Interviewer: The target is human Hikeshi: MFGCLVAGRLVQTAAQQVAEDKFVFDLPDYESINHVVVFMLGTIPFPEGMGGSVYFSYPDSNGMPVWQLLGFVTNGKPSAIFKISGLKSGEGSQHPFGAMNIVRTPSVAQIGISVELLDSMAQQTPVGNAAVSSVDSFTQFTQKMLDNFYNFASSFAVSQAQMTPSPSEMFIPANVVLKWYENFQRRLAQNPLFW

The starting minibinder is: TPYAKAMLLRWKAILYRKQGDLEKAIEKLEEALRLNPKDPYAYNSLGKIYYRKGELEKAKEAFERAIEINPDSPLAWYMLARLYEEEGDTEEALKELEEAYELAPENEEIKKELERLEK

Predicted structure:
Amino acid sequence: MFGCLVAGRLVQTAAQQVAEDKFVFDLPDYESINHVVVFMLGTIPFPEGMGGSVYFSYPDSNGMPVWQLLGFVTNGKPSAIFKISGLKSGEGSQHPFGAMNIVRTPSVAQIGISVELLDSMAQQTPVGNAAVSSVDSFTQFTQKMLDNFYNFASSFAVSQAQMTPSPSEMFIPANVVLKWYENFQRRLAQNPLFW
Amino acid sequence: TPYAKAMLLRWKAILYRKQGDLEKAIEKLEEALRLNPKDPYAYNSLGKIYYRKGELEKAKEAFERAIEINPDSPLAWYMLARLYEEEGDTEEALKELEEAYELAPENEEIKKELERLEK
């Protein structure tokens, strides 16, 4: 599954599945968002030869969604930071999120993830200024923080066989977030640029 | 875990479908549905594969099962409308298409098809 993070907000880990191969996260108050981090939770990798195309959607002046390709996540690059603050173009990308697959409120922007063949993804071109190709200090810090969190949390994932309640659910021990926070703070205090 | 196995099987079905191996895709979707029988997206995928193969009764059954699990999917209603139209039952096709329209009223393809069938 996937995670979505915006600075100053709670991490979203419960994507709404809208098709067999498509997932969305709602982004309320999207005009206040400058960057979005998309990452894979480490429990279920893409099949070999597949990856995720990441899209951003916002409502136009008529309330109709405009979808823009931000970039990609793969097993080799399981997290990425996308800049969305400069996306004002009326030119949408070709996209697989037809309105038939998604029930959308006009006032809510979305992050969409479409699972696709890597060969198909190689033919796609993200919108300009969306993918992080040059890294500033904040973007570098955020990406390393999320990579660190992803690796730390995934090392504590428990199998269904270790749980009694529901075989369809995955759990993380409650103290994992605290342990991660303490470790990250300690490393940052020792070297503000360790990231 | 049965949930993790069902998800891996759906991912493999997606891969086979995109490679054009529809028989393997069906096999994996059916295996996934044995582990998670209330997955509307797996039924929608089966319905699309059967429709592509021309197995229209199986396609209809799959989309009907998807709607039973999640009636808020405009795709399944739209595809049922297409299937009824192919049977020549325009009255039922309009009913199904109206359900899709209520779920996705801004969809231009649904609007066009409603206007076409109402004439």

Designer: All structures and binding outcomes here are computer predictions, not measurements.

Interviewer: The first step makes Ser45→Tyr and Leu75→Met in the binder. What happens?

Designer: These sit in helices 3 and 5, with no assignable contacts because the starting design has no reliable placement on Hikeshi. The pair is predicted to be neutral. The placement remains uncertain, and the start stays the parent, the design we build on.

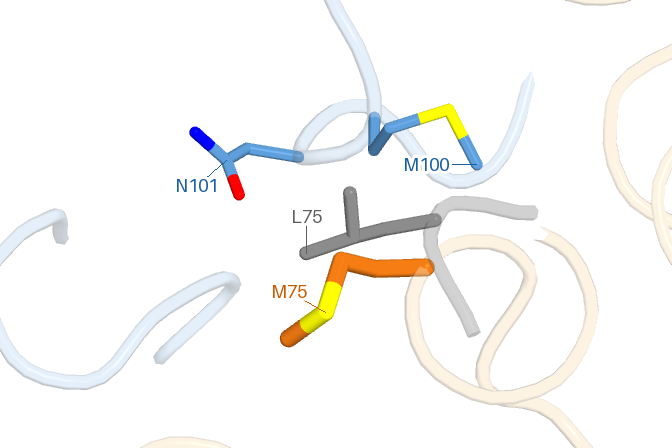
Leu75→Met near target Met100 and Asn101, with the old side chain gray, the new one orange and target residues blue. Here and below, any dashes link polar atoms that lie close in one sampled model; the text goes by what most predictions agree on, which may be fewer bonds.

Interviewer: What about Tyr41→Trp?

Designer: This helix 3 tyrosine likewise has no defined partner. Predicted binding is about the same, and the larger ring doesn't settle the binder, so the parent stays.

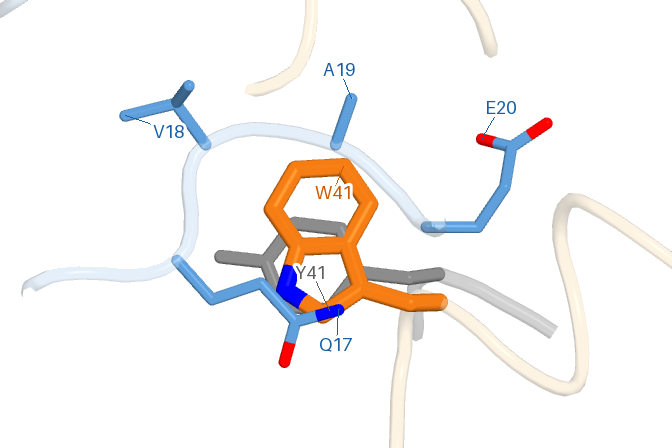
Tyr41→Trp beside target Gln17, Ala19 and Glu20.

Interviewer: And Asn44→Leu with Tyr51→Glu?

Designer: Both are in helix 3, again without defined contacts. The pair is predicted to stabilize the complex slightly and is carried forward. The binder now has a definite placement, but neither new residue consistently touches the target, so contacts don't explain the gain.

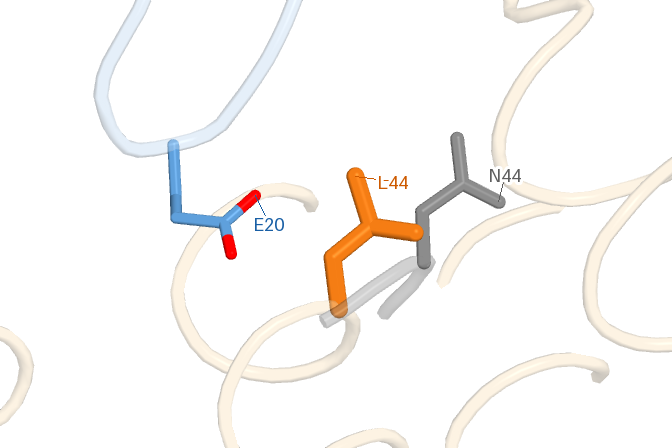
Asn44→Leu with target Glu20.

Interviewer: How do Glu51→Lys, Leu97→Tyr and Ala104→Asp fare?

Designer: The old residues, in helix 3, helix 6 and a loop, make no lasting target contact. The combination is predicted to be deleterious and is dropped. The placement becomes uncertain again, with no single mutation clearly responsible.

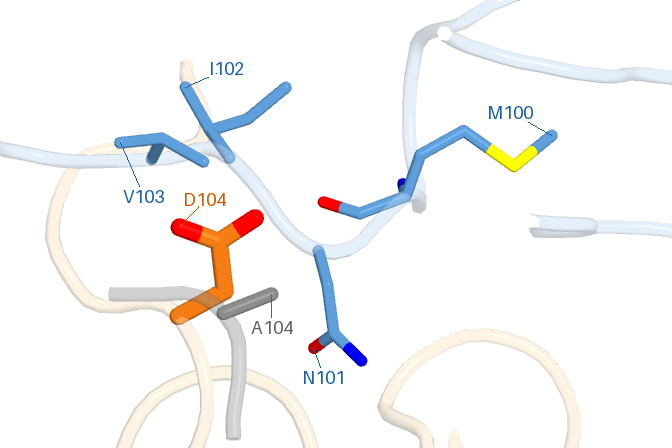
Ala104→Asp with target residues Met100 to Val103.

Interviewer: What of Leu15→Val, Pro105→Val and Asn107→Val?

Designer: Leu15 in helix 1 rests against target Met50. In a binder loop, Pro105 has no steady partner, while Asn107 hydrogen-bonds to the backbone of target Gly98 and Ala99. The step is predicted to be roughly neutral, and the parent stays. Valine's side chain cannot make those bonds and the placement turns unreliable, so the contacts don't explain the even result.

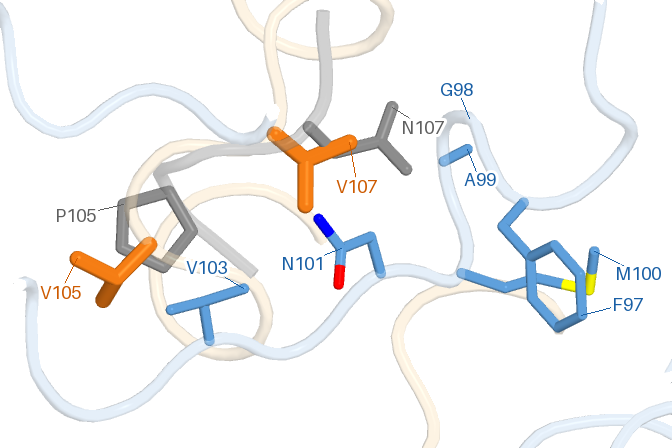
Asn107→Val and Pro105→Val near target Gly98, Ala99 and Met100.

Interviewer: Next, Lys12→Arg, Gln19→Arg, Glu51→Lys and Met79→Arg?

Designer: Lys12 in helix 1 grazes target Pro47, and the others have no regular contact. This set is predicted to strengthen binding and becomes the parent. Arg12 keeps that light touch, while Arg79 in helix 5 forms a salt bridge with target Glu20, although binder Arg10 and Lys48 each lose a contact with that glutamate. The new charge pair plausibly helps, but it isn't tested alone.

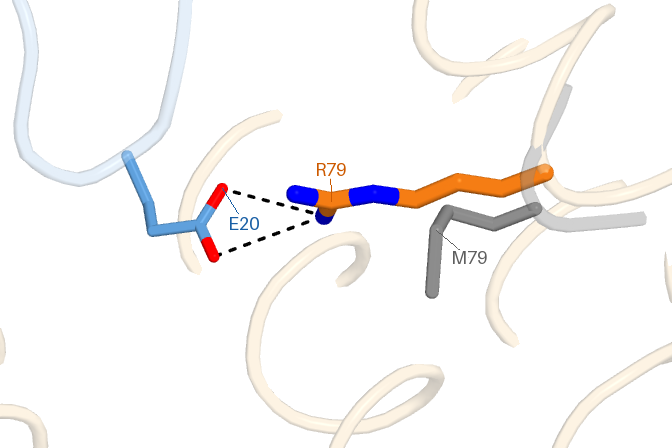
Met79→Arg with target Glu20.

Interviewer: What do Ser45→Asn and Glu86→Arg do?

Designer: Ser45 brushes target Glu20, while Glu86 in helix 5 has no steady partner. They are predicted to destabilize the complex greatly and are discarded. No dependable placement remains, and this step alone can't separate their effects.

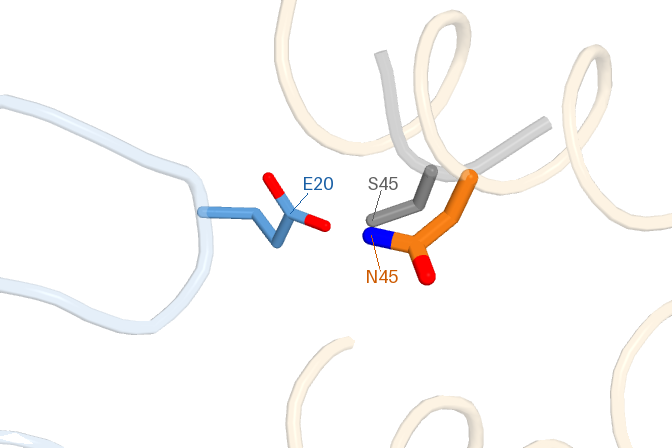
Ser45→Asn with target Glu20.

Interviewer: And Lys18→Phe, Lys48→Arg and Arg79→Ser?

Designer: Lys18 in helix 1 lies against target Leu117, and Lys48 and Arg79 both form salt bridges with target Glu20. The step is predicted to weaken binding sharply, so the parent stays. The binder loses its defined position. Removing a positive charge beside Glu20 is a likely contributor, though either other mutation could matter.

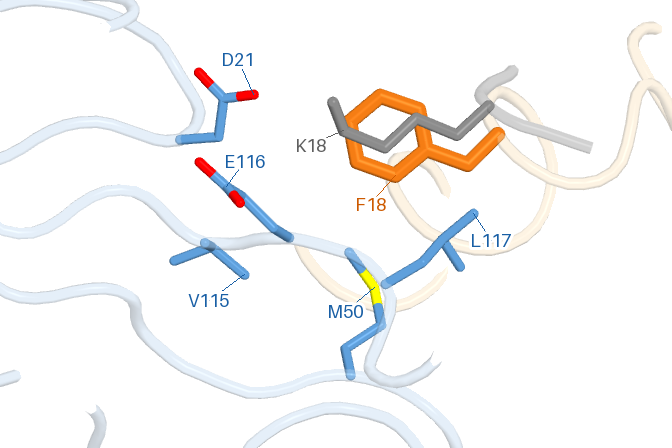
Lys18→Phe near target Asp21, Met50 and Leu117.

Interviewer: How about Ala4→Ile, Lys5→Arg, Met7→Phe and Leu8→Met, all in helix 1?

Designer: Met7 sits against target Met1 and Ile44, Leu8 skims target Pro45, and the other two lack steady contacts. The set is predicted to be beneficial and becomes the parent. Phe7 keeps the same partners, while Ile4 and Met8 lightly touch target Ile44. Farther away, binder Glu109 and Ile110 gain contacts with target Gly98 and Ala99. Better hydrophobic cover around Ile44 may help, but no single mutation earns the credit.

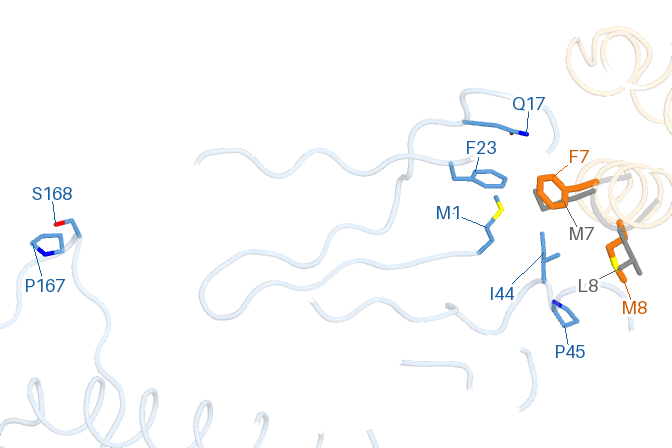
Met7→Phe and Leu8→Met near target Met1, Ile44 and Pro45.

Interviewer: What follows from Ile4→Val, Glu55→Asp and Glu96→Ala?

Designer: Only Ile4 reaches the target, just touching its Ile44; Glu55 is in a loop and Glu96 in helix 6. The mutations are predicted to be neutral and aren't kept. None of the new residues holds a contact, and gains and losses elsewhere may offset each other.

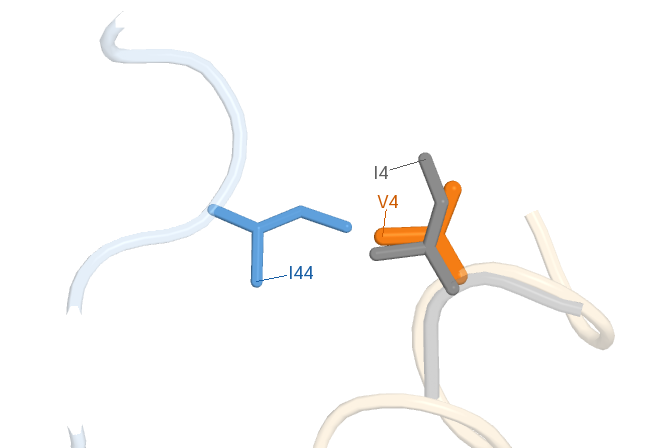
Ile4→Val with target Ile44.

Interviewer: And Ser45→Asn alone?

Designer: The parent's serine still only brushes target Glu20. The mutation is predicted to be strongly deleterious and is rejected. It suffices by itself to unsettle the binder, perhaps because the larger side chain crowds Glu20 and its salt bridges.

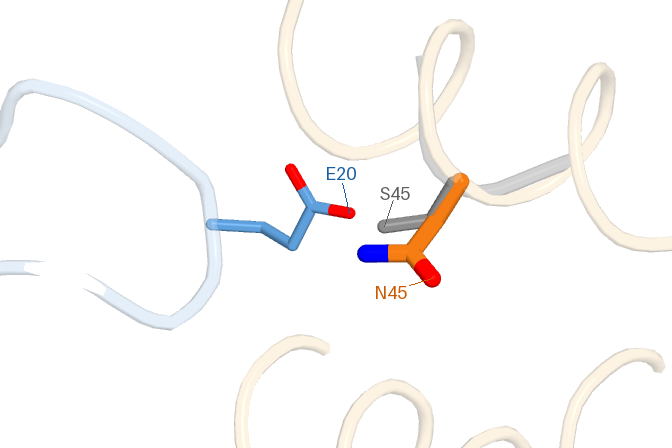
Ser45→Asn beside target Glu20, with the old binder overlaid on the new pose.

Interviewer: What about Phe7→Met?

Designer: Phe7 contacts target Met1 and Ile44. Reverting it is predicted to leave binding about unchanged, so the parent keeps phenylalanine. Met7 retains the Ile44 contact, while some packing is gained and some salt bridges are lost elsewhere. The ring apparently isn't essential to the earlier helix 1 gain.

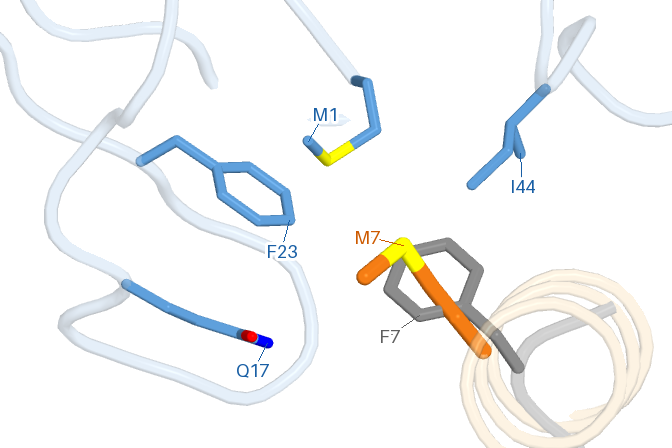
Phe7→Met near target Met1, Phe23 and Ile44.

Interviewer: How does Ser45→Asn fare with Glu98→Lys?

Designer: Ser45 lies at the edge of target Glu20, and Glu98 in helix 6 has no lasting contact. The pair is predicted to destabilize the complex severely and is dropped. The placement is again unreliable, which Asn45 alone could explain.

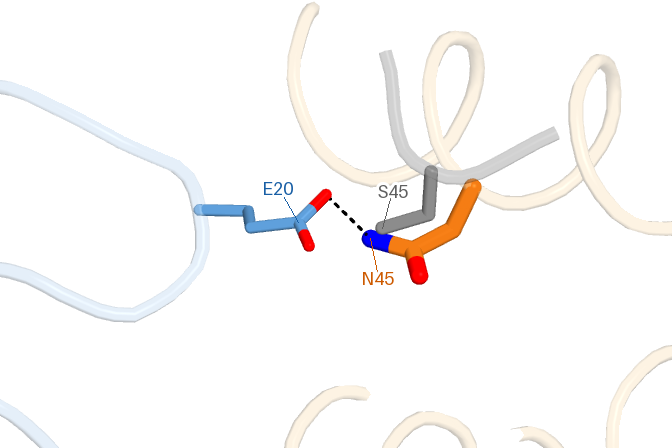
Ser45→Asn next to target Glu20.

Interviewer: And Tyr41→Asn?

Designer: Tyr41 hydrogen-bonds to the backbone of target Gln17 and lies across that residue, Ala19 and Glu20. The mutation is predicted to weaken binding greatly and isn't kept. The binder has no settled position, probably because asparagine lacks tyrosine's reach and broad packing surface.

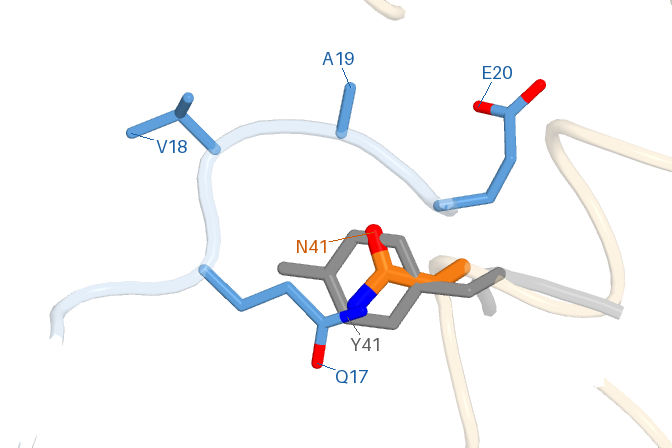
Tyr41→Asn beside target Gln17, Ala19 and Glu20.

Interviewer: Which design is best overall?

Designer: The parent carrying Ala4→Ile, Lys5→Arg, Met7→Phe, Leu8→Met, Lys12→Arg, Gln19→Arg, Asn44→Leu, Tyr51→Lys and Met79→Arg. Its predicted binding is far better than the start's, although the modelled interface is still weak.

Its sequence is: TPYIRAFMLRWRAILYRKRGDLEKAIEKLEEALRLNPKDPYAYLSLGKIYKRKGELEKAKEAFERAIEINPDSPLAWYRLARLYEEEGDTEEALKELEEAYELAPENEEIKKELERLEK

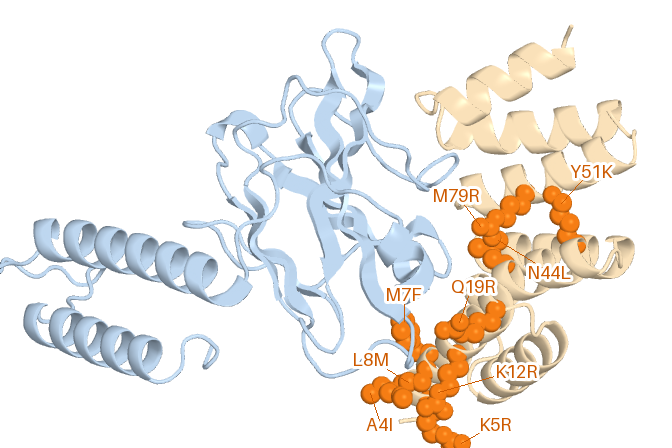
The final complex, with the target pale blue, the binder pale orange and side chains that differ from the start as orange spheres.

Interviewer: What does Hikeshi want from a binder?

Designer: The predictions favor positive side chains around target Glu20 and Asp21, supplied by binder Arg17, Lys18, Lys48 and Arg79. They also favor a hydrophobic face on helix 1, with phenylalanine or methionine at position 7 against target Ile44, and Leu15 against target Met50. Binder Trp11 nestles among target Phe2, Phe23, Ile44 and Phe46, though no step tests it. Binder residues 106 to 110 add packing and backbone hydrogen bonds around target Gly98, Ala99 and Arg104.

In the binder's helix 3, the predictions favor tyrosine at 41 and a small serine at 45. They argue against asparagine at either position and, less certainly, against removing positive charge near target Glu20.